# Redesigning a minibinder for Fulvivirga gamma-glutamylcyclotransferase

The target is gamma-glutamylcyclotransferase from Fulvivirga.

Target sequence: MYKNRVKYFAYGSNMDIEHLERLKVKVFKAEPAILPEYQLTFNVKDYDLPGVGYANIIQSYTDQVEGILITTDEASVTYIDLYENFPVDYKKENHKVKLRNGETETAYLYIANDSRCEEGLKPLNNHLFHLLKAKHFISEEYYEKLKQIDSIPVSEYK

Starting binder: MKEPSEEYRSEYQQIRRDFLYAGVDGLERLFNGEDFETVKREITDEFKEKYKNINSESIKRQFKRLIDILEEKWKELQ

Modelled complex:
């Protein structure tokens, strides 16, 4: 029994495993997973860059979010918390996710606090690029949908 | 397709990345038992030197938030 292992569902930039490793996050396992009855959005306002939004999920009974179930440790959760600016920008919730083998797992994930959400935002292109790195963990249909998301070139900002 | 590089980051993204990595390194030092005031001082001195020409209130708030997070995690370790 692995008492210090933590299951984390990544649906945003943390689907980029290399990005996680640069944050000193330990990835003991990474496997495709689906969060049902949610949809991906980019409604978490950047503090400095006008019009920029970060990944979030909102309830949507006809949709699902595809992502990665990451097995990690408690020190790594602290590093992820820093990246997410927890608990100010995001809160943590436990949710059941579905694996490709049909089993479910309980994992924690980050959902933005309502005070940080705003409509009409778009991701920066390099933020979206992190999600696209998860091509081999998500369905071809989901990947094509991610590619269609309107994004802001980072060159528009200094 | 090229991987993201410094060419794909704005100045503000680079500063936030620097703060993030300093915070991760700081947390690791605290997990290893280093004194919070020493970690805080060294991070503060580094960023004062590196960003001494920046007068952004947003950058100052982000830095204060970083230090507050380190302090909160240090308290949890006690």
């Amino acid at each position: 029994m692995y008492k210090n292992r933590v299951k984390y569902f990544a649906y945003g930039s943390n689907m980029d495993i290399e990005h996680l490793e640069r944050l000193k996050v330990k990835v003991f396992k990474a496997e495709p997973a689906i969060l049902p009855e949610y949809q991906l959005t980019f409604n978490v306002k950047d503090y400095d860059l006008p019009g920029v939004g970060y990944a979030n999920i909102i309830q949507s009974y006809t949709d699902q979010v595809e992502g990665i179930l990451i097995t990690t440790d408690e020190a790594s959760v602290t590093y992820i918390d820093l990246y997410e600016n927890f608990p100010v920008d995001y809160k943590k919730e436990n949710h059941k996710v579905k694996l490709r083998n049909g089993e479910t797992e309980t994992a924690y994930l980050y959902i933005a606090n309502d005070s940080r959400c705003e409509e009409g935002l778009k991701p920066l292109n390099n933020h979206l690029f992190h999600l696209l790195k998860a091509k081999h963990f998500i369905s071809e249909e989901y990947y094509e949908k991610l590619k269609q998301i309107d994004s802001i070139p980072v060159s528009e900002y200094k | 397709m090229k991987e993201p590089s410094e060419e794909y980051r704005s100045e503000y993204q680079q500063i936030r990345r620097d703060f993030l990595y300093a915070g991760v390194d700081g947390l690791e030092r605290l997990f290893n038992g280093e004194d919070f005031e020493t970690v805080k001082r060294e991070i503060t001195d580094e960023f004062k030197e590196k960003y001494k020409n920046i007068n952004s209130e947003s950058i100052k708030r982000q830095f204060k938030r970083l230090i507050d997070i380190l302090e909160e995690k240090w308290k949890e370790l006690q």

Every structure and binding effect here is a model's prediction, not a measurement.

## Round 1: V24I and R65Y

Binder V24 rests against target L23, K24 and Y79, while R65 grazes target Y47 and N85. Do V24I and R65Y improve the binder?

Result: It appears so, and both enter the parent sequence.

I24 trades target L23 for L82. Y65 packs against target L82, N85, F86 and V88 and hydrogen-bonds to F86's backbone. The ring plausibly fills an underused patch, though either swap could contribute.

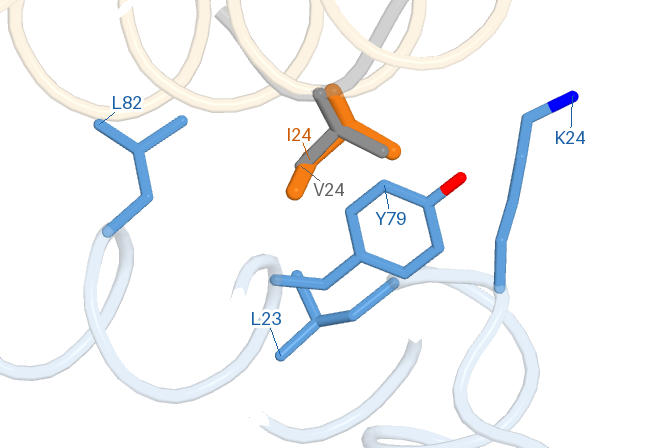
V24I beside target L23, K24, Y79 and L82, with the old side chain gray, the new one orange and target residues blue. Only one of the repeated predictions is pictured each time, with dashes for its possible hydrogen bonds; the description keeps to bonds found in a majority of the models.

## Round 2: G23M and L66N

Binder G23 skims target L82, and L66 packs against it. Do G23M and L66N compromise binding?

Result: Yes, predicted binding suffers.

Both new residues keep similar contacts, but binder Y65 loses its packing on target L82, N85 and F86. Polar asparagine may suit this greasy spot poorly, or methionine may crowd it.

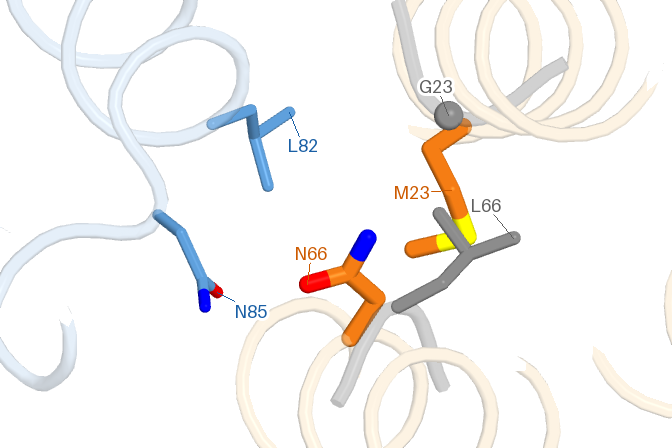
L66N and G23M near target L82 and N85.

## Round 3: Q13Y

Binder Q13 touches target L49 and L124 and hydrogen-bonds to N126. Is Q13Y tolerated without loss of affinity?

Result: No, predicted affinity falls.

Y13 keeps target L49 and hydrogen-bonds to D46, but loses L124 and N126 as the binder shifts. The ring may be too bulky here.

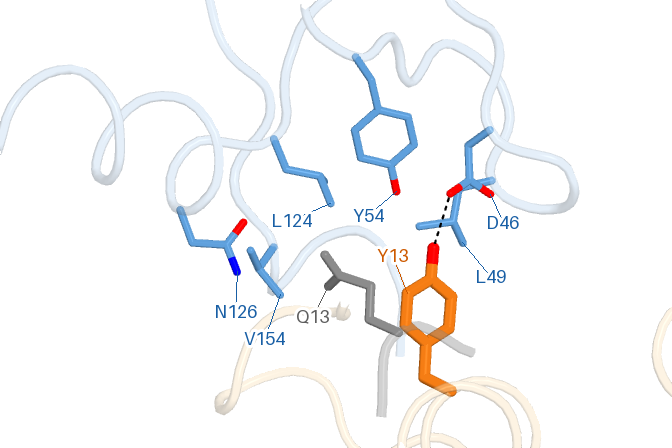
Q13Y among target D46, L49, L124 and N126.

## Round 4: R9K and S58L

Binder R9 brushes target N126 and V154; S58 touches target Y47 and hydrogen-bonds to D48. With R9K and S58L, is binding predicted to drop?

Result: Yes, it is predicted to drop.

K9 meets target K158, while L58 finds no stable partner. Leucine cannot replace serine's hydrogen bond, a plausible but unisolated cause.

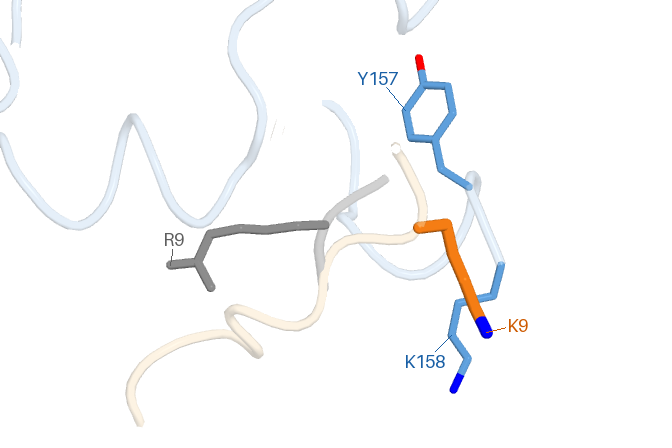
R9K near target Y157 and K158, with the old binder overlaid on the new pose.

## Round 5: P4Y

Binder P4, in the first helix, lies against target N125 and F129. How does P4Y change binding?

Result: It leaves predicted binding about as is, so the parent sequence stays.

Y4 retains only target F129, suggesting that extra bulk buys little here.

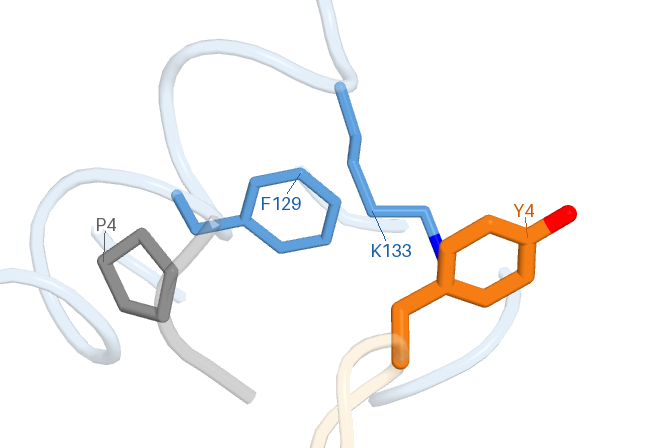
P4Y near target F129 and K133, with the old binder overlaid on the new pose.

## Round 6: R9I and Q62L

Binder R9 lightly touches target N126 and V154, and Q62 hydrogen-bonds to target N85. Do R9I and Q62L make a better binder?

Result: It appears not; predicted binding worsens.

I9 packs against target L49 and V154, but L62 loses hold, and binder S58's bond to target D48 disappears. The lost polar contacts may outweigh the new packing.

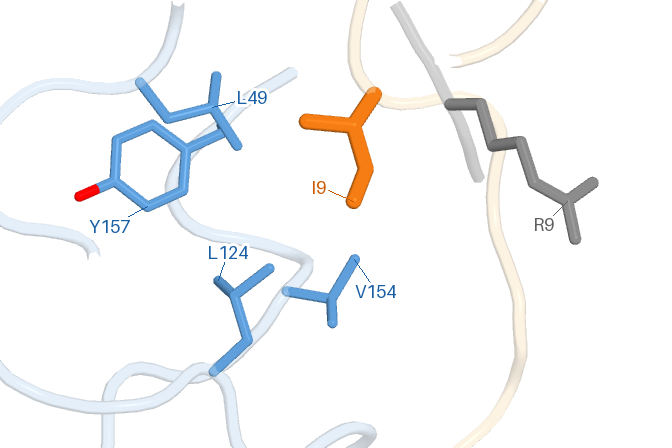
R9I near target L49 and V154, with the old binder overlaid on the new pose.

## Round 7: D25E and L27D

Binder D25 just reaches target K24, while L27 sits against the target's helical T78 and Y79. Do D25E and L27D weaken binding?

Result: Yes, predicted binding is far worse.

E25 makes no lasting contact. D27 hydrogen-bonds to target Y79 but leaves T78, and the binder shifts. Putting a charge on this largely nonpolar surface is the likelier problem.

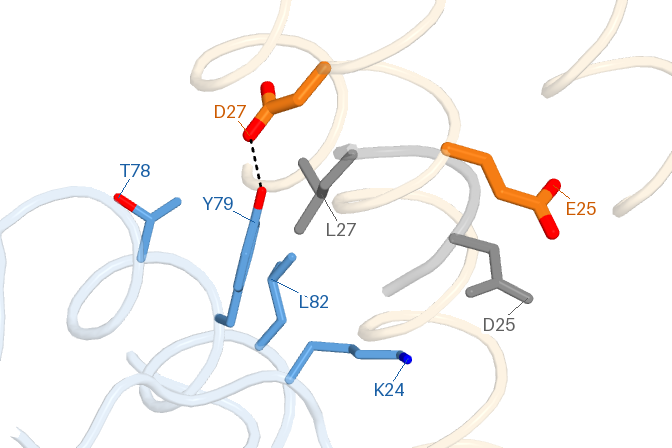
L27D and D25E beside target K24, T78, Y79 and L82.

## Round 8: P4G and S58N

Binder P4 contacts target N125 and F129; S58 engages target Y47 and D48. Are P4G and S58N tolerated?

Result: Yes, with predicted affinity about level. Neither is kept.

G4 only skims target H130. N58 preserves the bond to target D48 and adds one to Y47's backbone, suggesting that another small polar residue can do serine's job.

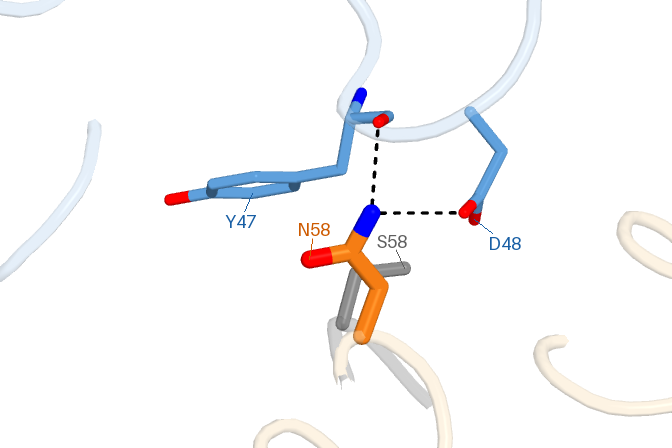
S58N beside target Y47 and D48.

## Round 9: E11D

Binder E11 makes glancing contact with target K158. Suppose it becomes aspartate: does E11D lower binding?

Result: No, binding is predicted to stay level, and E11 remains.

D11 bonds to target K158 backbone to backbone, which needs no particular side chain.

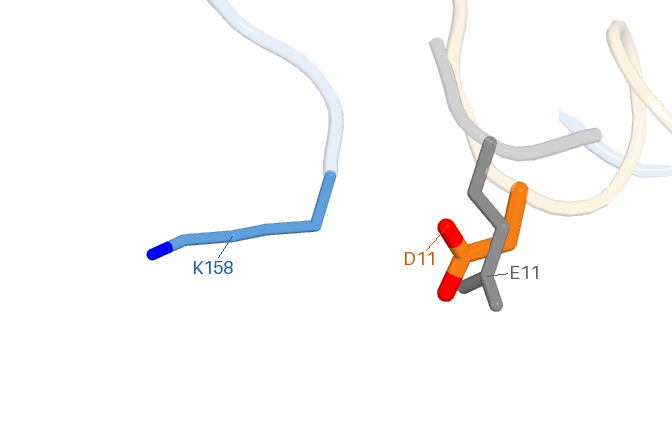
E11D beside target K158.

## Round 10: Y65I

Binder Y65 covers target L82, N85, F86 and V88 and bonds to F86's backbone. What does Y65I do to binding?

Result: It erodes predicted binding.

I65 only grazes target N85. Isoleucine seems too short to span this patch and has no hydroxyl to offer.

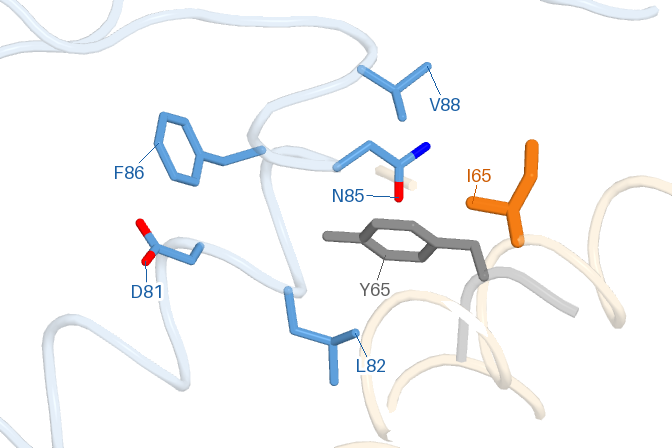
Y65I among target D81, L82, N85, F86 and V88.

## Round 11: L27F

Binder L27 nestles against target T78 and Y79. Is L27F an improvement?

Result: It appears not; modelled binding weakens.

F27 keeps both and adds target L82, but the binder shifts and its Y8 loses a hydrogen bond to target N126. Leucine's size may matter as much as its greasiness.

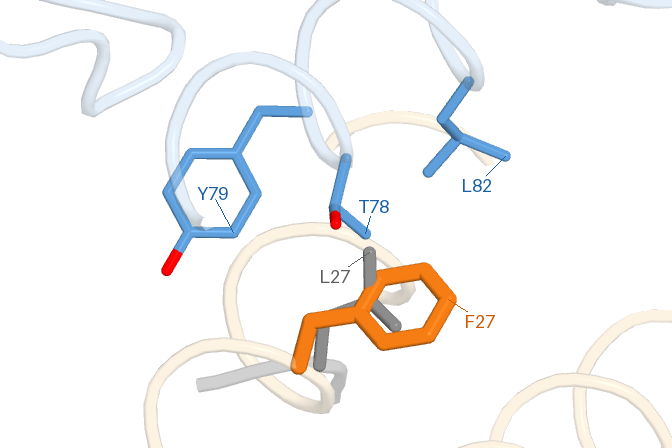
L27F against target T78, Y79 and L82.

## Round 12: Y65F

Binder Y65 lies across target L82, N85, F86 and V88, hydrogen-bonding to the F86 backbone. Does Y65F compromise binding?

Result: Yes, predicted binding declines.

F65 keeps target N85 and V88 but loses L82 and F86. Only the hydroxyl is missing, so it probably anchors the ring.

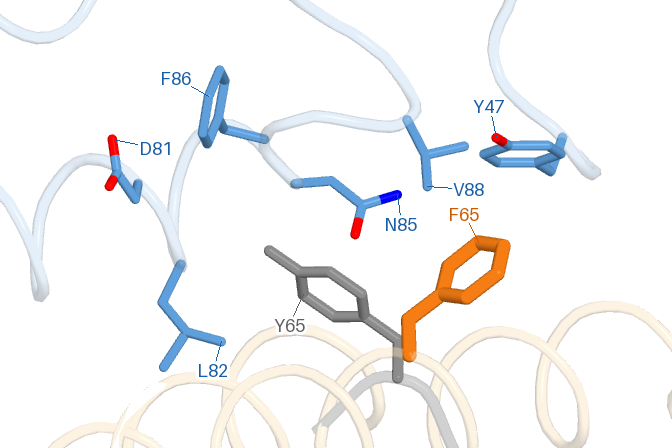
Y65F among target L82, N85, F86 and V88.

## Round 13: R16A and L27G

Binder R16 touches target Y47 and forms a salt bridge with D48; L27 contacts target T78 and Y79. Can affinity withstand R16A and L27G?

Result: No, predicted affinity falls sharply.

The binder shifts, A16 meets target Y83, and G27 loses contact. Charge pairing and packing vanish together, and glycine may loosen the helix, so the blame cannot be divided.

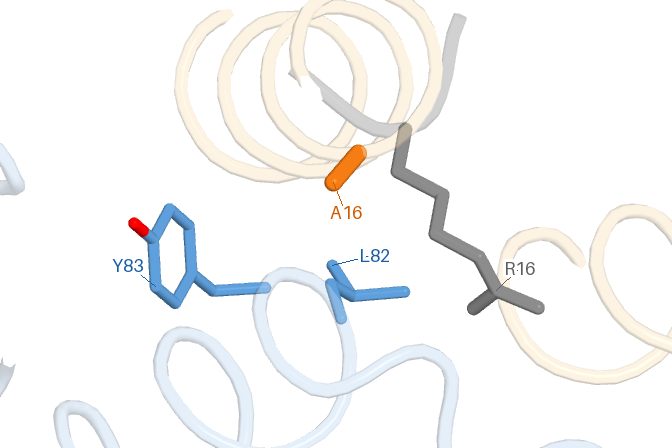
R16A near target L82 and Y83, with the old binder overlaid on the new pose.

## Round 14: I59V

Binder I59 brushes target D48. If I59V is introduced, should binding drop?

Result: No, it is predicted to hold steady, and I59 stays.

V59 has no consistent target contact, so this position probably contributes little.

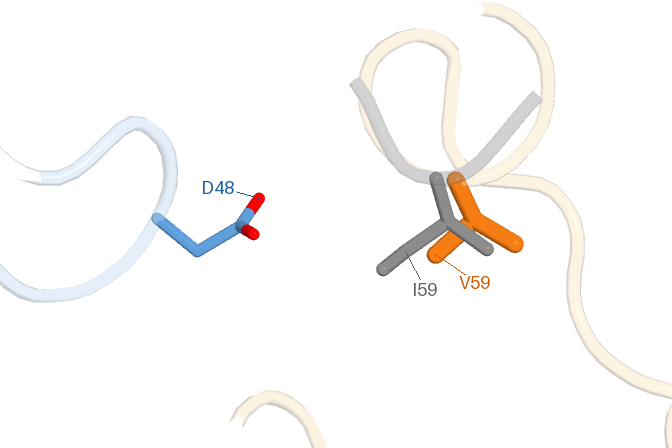
I59V near target D48.

## Round 15: S10L and L20K

Binder S10 touches target Y157, and L20 packs against target L23, L82 and Y83. How do S10L and L20K affect binding?

Result: They boost predicted binding, and both join the parent sequence.

The binder shifts, and L10 packs against target L49, V154, Y157 and K158. K20 leaves target L23 but keeps L82 and Y83, hydrogen-bonding to Y83's backbone. Leucine's nonpolar reach could help, as could lysine's greasy stem and polar tip.

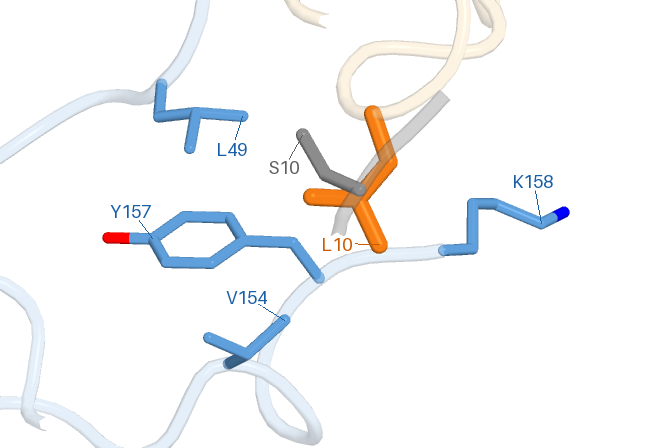
S10L among target L49, V154, Y157 and K158.

## Round 16: L66V

Binder L66 leans on target L82. Does L66V improve the binder?

Result: It appears so, and the parent sequence takes V66.

V66 only skims target L82, so its own contacts do not explain the gain. Elsewhere, binder R16 gains a salt bridge to target D46 as Q13 loses its bond there. A smaller nonpolar residue may let the binder settle.

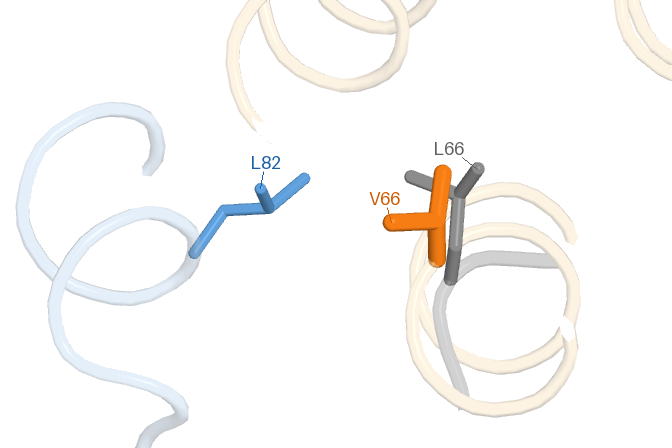
L66V beside target L82.

## Round 17: E28S and F31N

Binder E28 touches target Y79 and forms a salt bridge with K24; F31 covers target A75, T78 and Y79. Do E28S and F31N cost any affinity?

Result: No, predicted affinity roughly matches the parent sequence, which is retained.

S28 still touches target K24 and Y79, and N31 hydrogen-bonds to Y79. That bond may offset the lost salt bridge and packing.

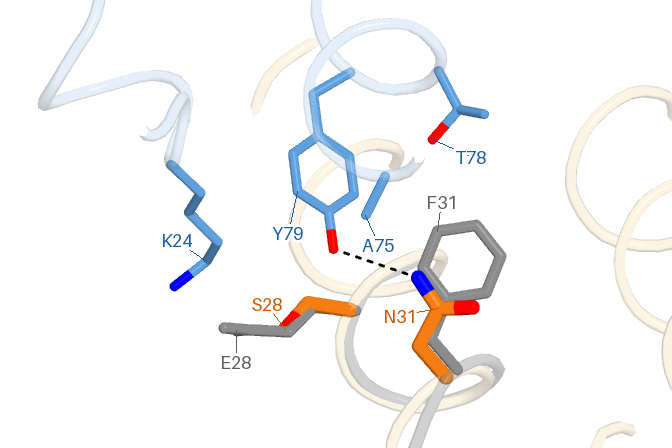
F31N and E28S beside target K24, A75, T78 and Y79.

## What this target wants

The best design comes from round 16. It carries S10L, L20K, V24I, R65Y and L66V, and is predicted to bind far better than the start, with a confidently modelled interface.

Final binder: MKEPSEEYRLEYQQIRRDFKYAGIDGLERLFNGEDFETVKREITDEFKEKYKNINSESIKRQFKYVIDILEEKWKELQ

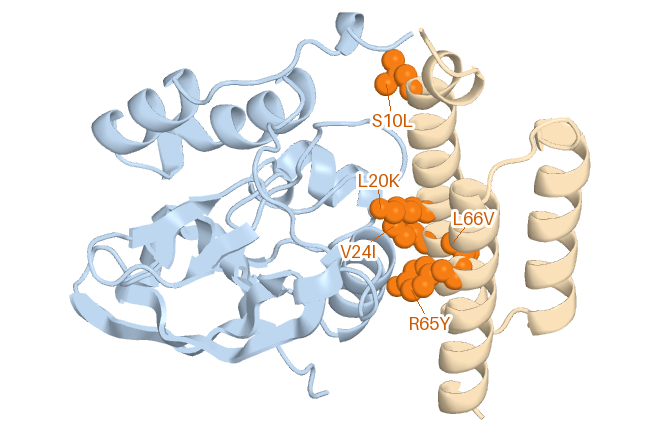
The final complex, with the target pale blue, the binder pale orange and changed side chains as orange spheres.

The predictions favor nonpolar packing on the target helix bearing T78, Y79, L82 and Y83, supplied by binder I24, L27 and the stem of K20. Binder position 65 prefers tyrosine, with a ring for packing and a hydroxyl for the target backbone, and neighboring 66 prefers valine to leucine. Binder L10 covers target L49, V154 and Y157, though its benefit is not separated from K20's.

They also favor polar partners for the target's loops: binder R16 for D46 and D48, serine or asparagine at 58 for D48, Q13 for Y54, and Q62 for N85. Binder positions 4, 11, 28, 31 and 59 look more forgiving.

The models argue against tyrosine at binder position 13, phenylalanine at 27, and isoleucine or phenylalanine at 65. With less certainty, since these come from paired swaps, they also disfavor aspartate or glycine at 27, alanine at 16, leucine at 58 or 62, and asparagine at 66.